# Mutating a nanobody against a 2'-5' RNA ligase family protein

The target is a 2'-5' RNA ligase family protein from Pseudomonadota.

Target sequence: MSGQMSLDGFADAVPTDRLFFAVFPDTEASAAIAYPAEEVGRQHGLRGTPLRRDRPHITLHHLGDYAGLPAAVVEQAQRAATKMMAAPFEVRFDRVKSFGGHAQKKPCVLVGAAGDTPLQRLRRQLGECLIHAGLRQRVTRDFTAHVTLRYERVALPEQAVATIMWTVREFALVHSLLGQTRHERLRTRTLAD

Starting nanobody, numbered sequentially along the chain: QVQLVESGGGLVQAGGSLRLSCAASGNIDSLNSMGWYRQTPGSQRELVATILMAIGRPAGNTNYVDSVKGRFTISGDNAKNTVYLQMSSLKPEDTAVYYCNLEEYFPDPPGEEEYWGQGTQVTVSS

Predicted structure:
Amino acid sequence: MSGQMSLDGFADAVPTDRLFFAVFPDTEASAAIAYPAEEVGRQHGLRGTPLRRDRPHITLHHLGDYAGLPAAVVEQAQRAATKMMAAPFEVRFDRVKSFGGHAQKKPCVLVGAAGDTPLQRLRRQLGECLIHAGLRQRVTRDFTAHVTLRYERVALPEQAVATIMWTVREFALVHSLLGQTRHERLRTRTLAD
Amino acid sequence: QVQLVESGGGLVQAGGSLRLSCAASGNIDSLNSMGWYRQTPGSQRELVATILMAIGRPAGNTNYVDSVKGRFTISGDNAKNTVYLQMSSLKPEDTAVYYCNLEEYFPDPPGEEEYWGQGTQVTVSS
């Protein structure tokens, strides 16, 4: 008996939980980010002024989408976070552009300088800590620090915007509850001088 | 790209019922959440109910604000990208503009995008 109407296993579960590390702009920077987000919406002819979304953020590492929050992955991620050693630093973003790779919906993002920035170093250190905590398969090598503003069908040309800066004083392990439109911070690490 | 069309609002007496619907047009192949928020003048929009939607899967995983639990029911039709809000035992404090919301989730890079309808008035008279 090689086939059956019902499928074996549990492959049909819809992900409900997203787990990632992030930094968040402060209140002033979050307000400043709203302008390029609105300007991109005008350029693409969207109806009216969109309501503000959840607070903008920079994703450091996406650890996965799950049907149920996996305790083992959370514990490994929290261990990685405890090993982190970094002082506060400034971040600087001054351009918007589209990322490629998605045929129907391209991320329109706020970006800053390329190269070896303190944020790049924080992200790299966290990746190393994640590997040592047993999450090697969740760590990617390429990283372009960005804040996603919108998704659009048509790519925008790269263009300068007024510089947005803030001091990164913490990073967080975030649990996003898909279908509930909220993020929960499972752990926040304060960066120390 | 995504457009949301609401219907079903109106005037009803306290204790009555209404059914709102919201149809999403456009290309939605992704995991998404659809639902309803409401707003009275001078207040922020408040979540009323949401439901998780995915092509090829039953709609499920609902969330409600406490004040409507047991009185409102959200349901979804994935084939039509449509959600319904059955409102029962309506109270004057349910009077508001009800806005359909869709949040689309993307896996790579991880992120989300949000869309709003134009709103439909619900008025519950005493």

Every structure and outcome here is a computed prediction, and none is a measurement.

## The three CDR loops

How does T50P compare with the running best, for now the starting design? Its predicted affinity falls short. The binder's Thr50, in CDR2, hydrogen bonds to the backbone of the target's Gly179, while the mutant finds no reliable binding arrangement. Proline has no hydroxyl and restricts the backbone, and either could be responsible.

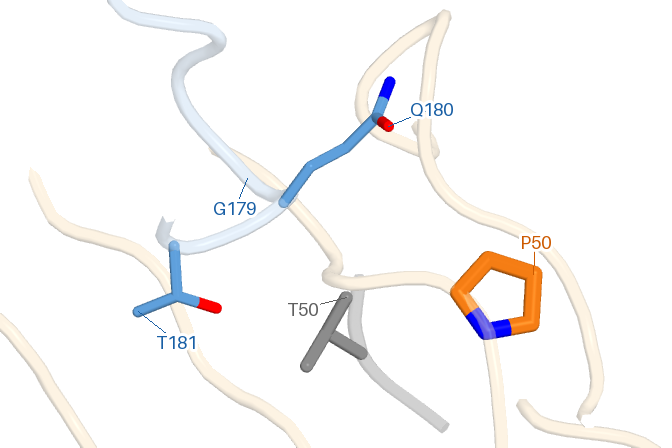
T50P laid onto the earlier design's pose, with the old side chain in gray, the new one in orange and the target's Gly179, Gln180 and Thr181 in blue. Only one of the repeated predictions is pictured each time, with dashes for its possible hydrogen bonds; the text follows the consensus of the predictions, so the two can differ.

If the running best acquires N27R, which way does binding move? Probably nowhere, according to the prediction. Asn27 in CDR1 only grazes the target's Gln104 and Lys105, and the longer, charged arginine does the same. The mutation is not kept.

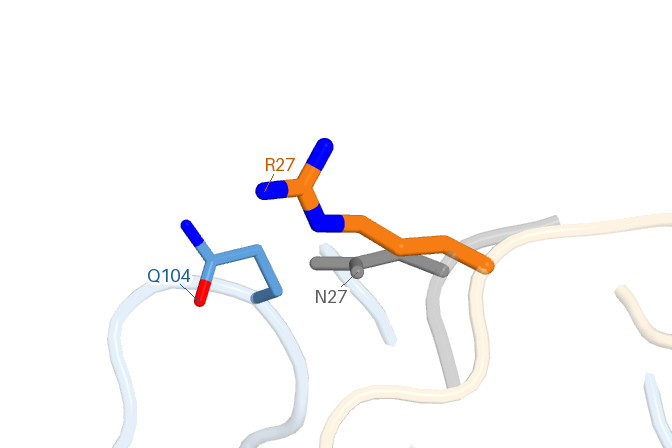
N27R beside the target's Gln104.

What happens to binding with Y105L? It is predicted to drop sharply. Tyr105 in CDR3 rests against the target's Leu178 and hydrogen bonds to the backbone of Gly179. Leucine is hydrophobic but lacks the ring and hydroxyl, and no convincing complex emerges, so greasiness alone seems insufficient.

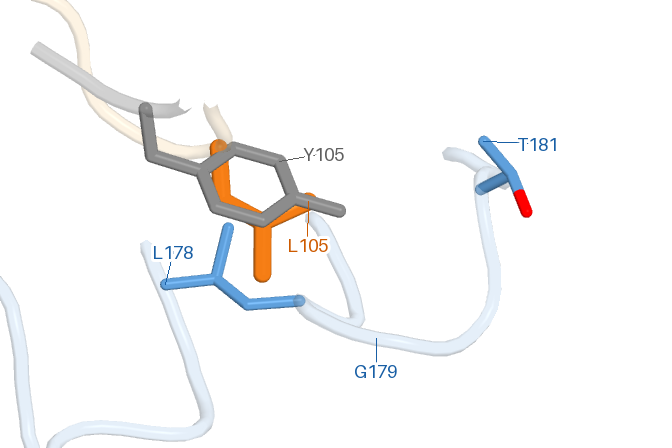
Y105L laid onto the earlier design's pose, with the target's Leu178, Gly179 and Thr181.

What does L31Y do to affinity? Nothing meaningful in the model. Leu31 in CDR1 lies against the target's Val14 and Pro15. Tyrosine keeps Pro15, gives up Val14 and hydrogen bonds to Asp65, apparently an even trade despite some added contact elsewhere. Leucine stays.

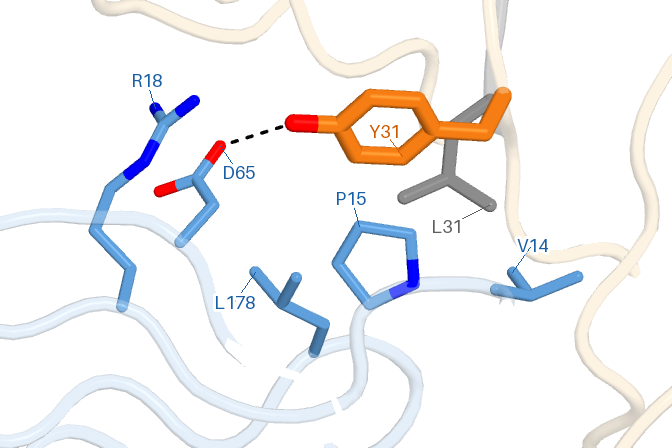
L31Y with the target's Val14, Pro15 and Asp65.

## Positions in CDR3 and CDR2

Does E114I raise, lower or preserve binding? It raises predicted binding, and the mutant becomes the running best. Glu114 in CDR3 leans on the target's Arg53 without forming a salt bridge, whereas isoleucine settles against Arg52. The binder's Leu47 also meets the target's Gln180, and its Leu52 and Asn61 meet Thr16. Arginine has a hydrocarbon stem that can suit a nonpolar neighbor, though the gain may also reflect better seating overall.

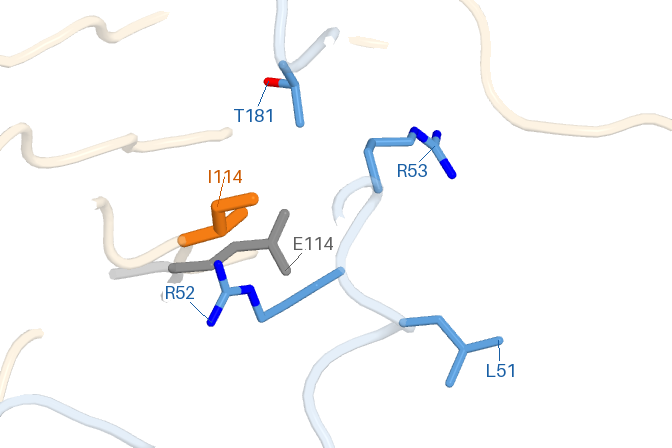
E114I among the target's Leu51, Arg52, Arg53 and Thr181.

Should we expect G111L to leave binding intact? No, the prediction is much worse. Gly111 in CDR3 hydrogen bonds through its backbone to the target's Arg18. Leucine keeps that bond and touches Tyr151, but the binder's Phe106 loses Tyr151 and its Leu52 loses Thr16 and Leu178. The added bulk seems to unseat other residues, and new salt bridges to the target's Arg55 do not compensate.

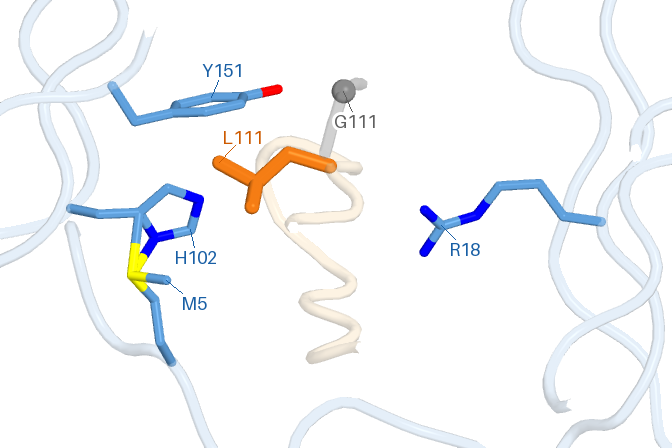
G111L with the target's Arg18 and Tyr151.

How does L52R measure up to the running best? It falls far short in predicted affinity. The binder's Leu52, in CDR2, nestles among the target's Val14, Thr16, Leu178 and Gly179. With arginine, the model cannot place the binder with confidence. A long, charged side chain is probably a poor fit for this largely nonpolar patch.

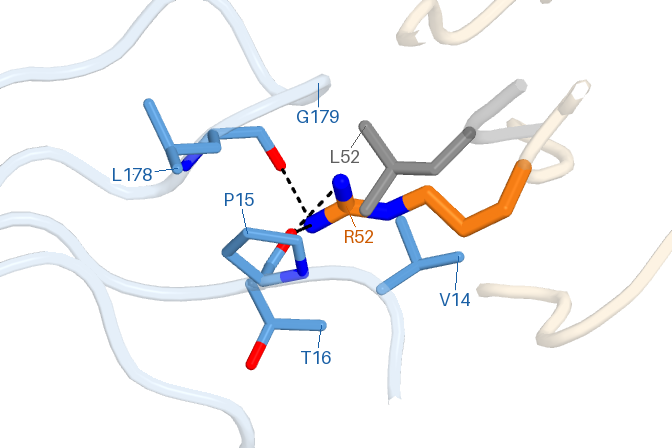
L52R with the target's Val14, Thr16, Leu178 and Gly179.

Which way does binding move with R57M+E112Y? Steeply downward, the model suggests. In CDR2, Arg57 touches the target's Asp12 and Val14, and methionine retains only Val14. In CDR3, Glu112 hydrogen bonds to the target's His183, while tyrosine bonds to and leans on Arg55 instead. The whole binder shifts, losing contacts with the target's Thr16, Leu178 and Gln180. Neither mutation can be blamed individually.

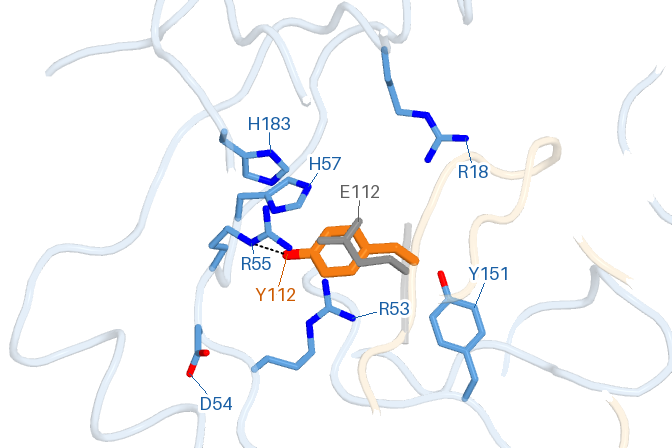
E112Y with the target's Arg18, Arg55 and His183.

## The start of CDR3

What happens if we introduce Y105D? Predicted binding decreases drastically. In place of tyrosine's hold on the target's Leu178 and Gly179, there is no dependable complex at all. Aspartate can accept hydrogen bonds, but it is short and charged. Taken with the leucine mutant, this suggests that neither polarity nor hydrophobicity alone replaces tyrosine.

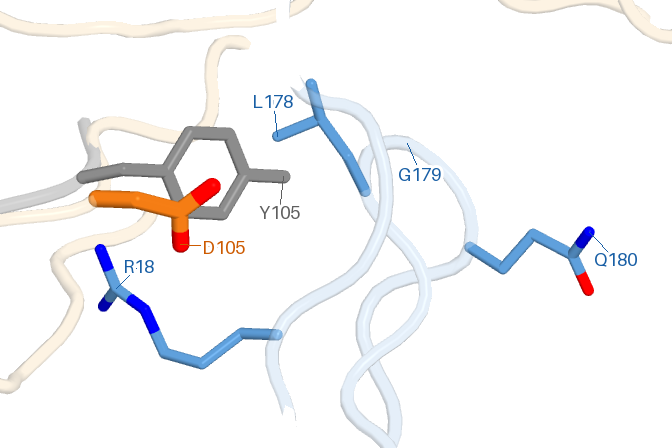
Y105D near the target's Leu178, Gly179 and Gln180.

What does E104L do to affinity? It lowers it in the prediction. The binder's Glu104 forms a salt bridge with the target's Lys105, which leucine merely brushes. Losing that charge pair is the likely cost, even though the binder's Glu112 gains a bridge to the target's Arg55.

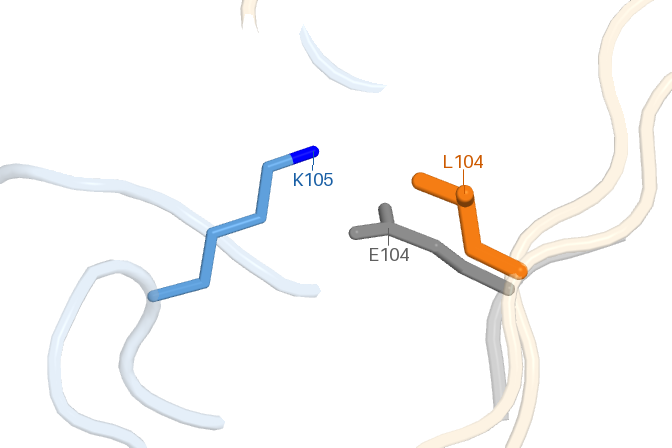
E104L beside the target's Lys105.

Does N101A strengthen, weaken or preserve binding? The model says it preserves it. The binder's Asn101 only skims the target's Thr181, and alanine makes no consistent contact, so there is apparently little to lose. The binder's Glu103 and Glu112 gain salt bridges to the target's Arg55 without a net benefit. Asparagine stays.

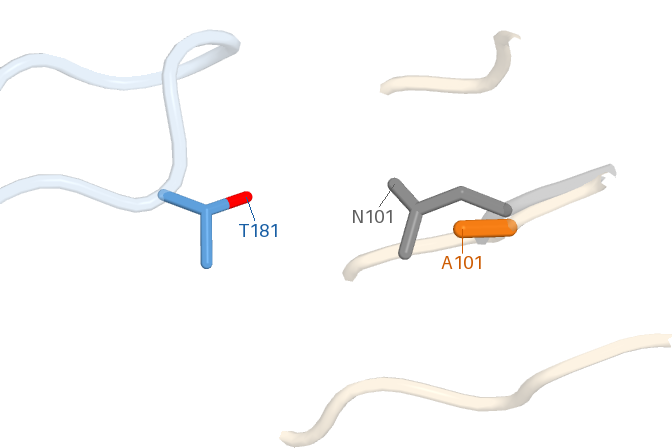
N101A beside the target's Thr181.

## Around the target's His102, Gln104 and Lys105

Will N27Y+M53R change binding? Yes, it is predicted to improve, and both mutations join the running best. Where the binder's Asn27 made only glancing contact, tyrosine lies against the target's His102 and Gln104. Position 53 in CDR2 has no lasting target contact as either methionine or arginine. The broad aromatic ring is a plausible explanation, especially as arginine at 27 made no difference, but neither mutation is tested alone.

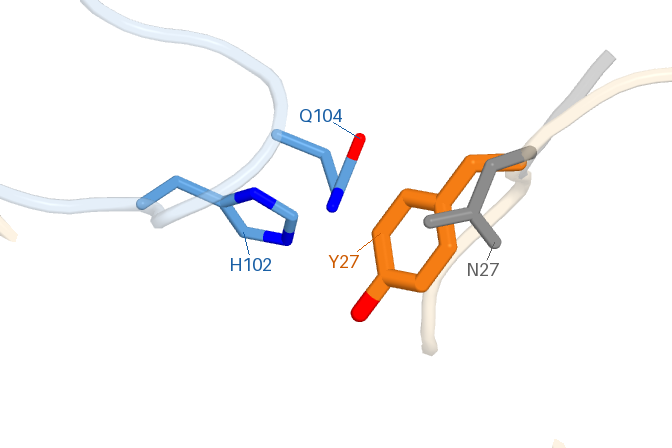
N27Y with the target's His102 and Gln104.

How does E113R+Y115R compare with the running best? Its computed affinity is lower. At CDR3 position 113, arginine keeps glutamate's contact with the target's Tyr151 and adds a hydrogen bond to its backbone. At 115, tyrosine's hydrogen bond to the target's Lys105 disappears, and arginine finds no stable partner. Lys105 also trades its salt bridge with the binder's Glu104 for one with Asp29. Extra positive charge near this lysine may be unwelcome, though the two effects cannot be separated.

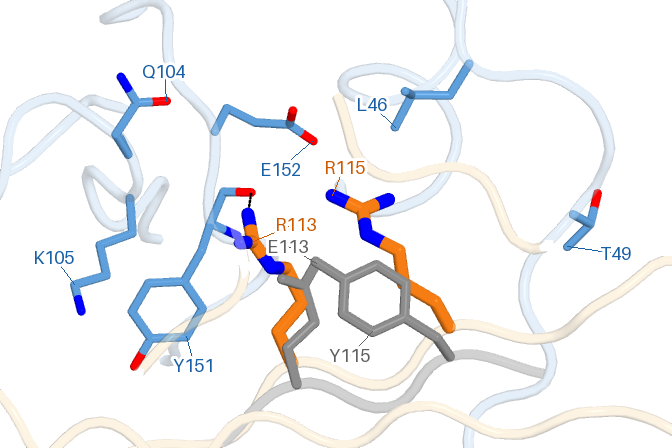
E113R+Y115R with the target's Gln104, Lys105, Tyr151 and Glu152.

## CDR3 along the target's charged residues

If the running best takes on P107R, where does binding go? Upward in the prediction, and this mutant is the new running best. Pro107 in CDR3 hardly reaches the target's Arg18, while arginine forms a salt bridge with Asp65. Elsewhere, the binder's Tyr27, Ala54 and Glu112 gain contacts and its Asp29 lets go of the target's His102. A lightly engaged position probably benefits from acquiring a charged partner.

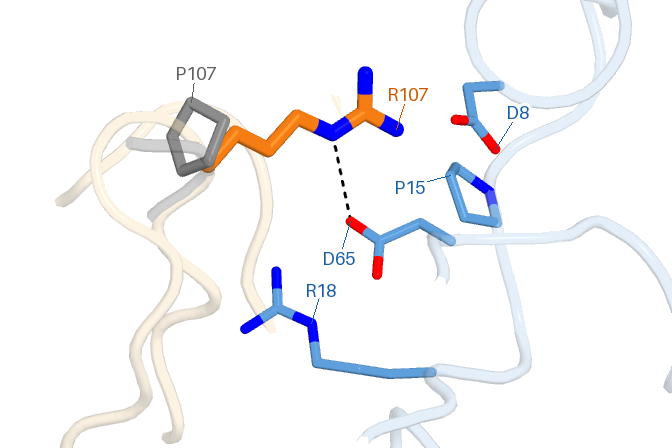
P107R with the target's Arg18 and Asp65.

What happens with E112V+I114E? Modelled binding decreases. The binder's Glu112 has a salt bridge with the target's Arg55 and hydrogen bonds to Ser176 and His183, none of which valine can make. Restoring glutamate at 114 exchanges isoleucine's current contacts, the target's Arg55 and Thr181, for Leu51, Arg52 and a salt bridge with Arg53. The binder's Tyr37 also loses hydrogen bonds to the backbone of the target's Gln180 and Thr181. Either mutation could contribute, and the new salt bridge does not rescue the pair.

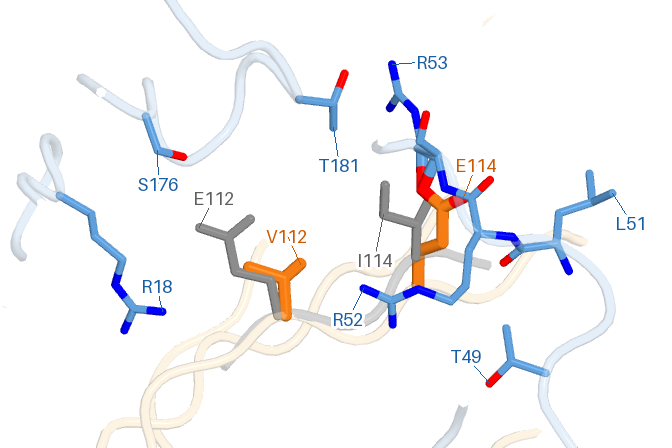
E112V+I114E with the target's Arg52, Arg53, Ser176 and Thr181.

What does G111I do to affinity? It lowers the predicted affinity a great deal. Isoleucine touches the target's Thr148 and Tyr151, but glycine's backbone hydrogen bond to Arg18 is gone. Leucine kept that bond and still fared badly, so the shared problem is more likely bulk, or the loss of a backbone shape that glycine allows.

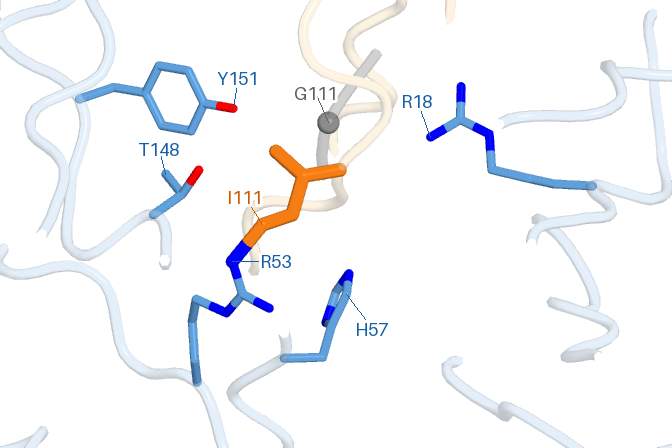
G111I with the target's Arg18, Thr148 and Tyr151.

Does Y105S raise, lower or preserve binding? It lowers it greatly in the model. Serine still touches the target's Leu178 but misses tyrosine's hydrogen bond to Gly179. The binder's Thr50 loses its own bond to Gly179, and its Tyr27 and Tyr37 lose bonds to the target's His102 and Thr181. A hydroxyl apparently needs the ring's size and reach to be useful here.

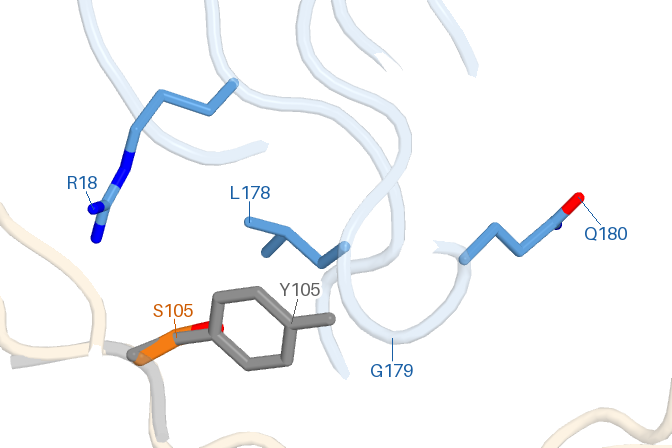
Y105S near the target's Leu178, Gly179 and Gln180.

## What this target wants from a binder

The best design overall carries N27Y+M53R+P107R+E114I. It has a confidently modelled interface and is predicted to bind far better than the starting nanobody.

Final sequence: QVQLVESGGGLVQAGGSLRLSCAASGYIDSLNSMGWYRQTPGSQRELVATILRAIGRPAGNTNYVDSVKGRFTISGDNAKNTVYLQMSSLKPEDTAVYYCNLEEYFRDPPGEEIYWGQGTQVTVSS

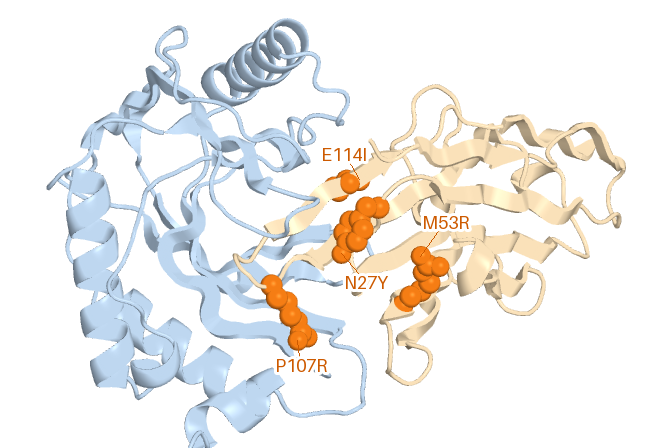
The whole final complex, with the target in pale blue, the binder in pale orange and the side chains that differ from the start as orange spheres.

The predictions favor a close fit to the target's loop from Leu178 to Thr181. On the binder, that means tyrosine at 105 for both bulk and hydrogen bonding, nonpolar leucine at 52 and threonine at 50. They also favor glycine at 111, where the binder's backbone meets the target's Arg18.

Around this core, the model prefers matched charges, with the binder's Glu104 facing the target's Lys105 and its Arg107 facing Asp65. Nonpolar isoleucine beats glutamate at 114, despite the target's nearby arginines. The binder's Tyr27, Arg57, Glu112 and Tyr115 also look useful, though that evidence comes from paired mutations. Positions 31 and 101 tolerate the replacements tried.

The changes to avoid, on these predictions, are smaller side chains at 105, bulky ones at 111, positive charge at 52, proline at 50 and loss of the acid at 104. A new contact is favored only when it does not cost the binder a more valuable one elsewhere.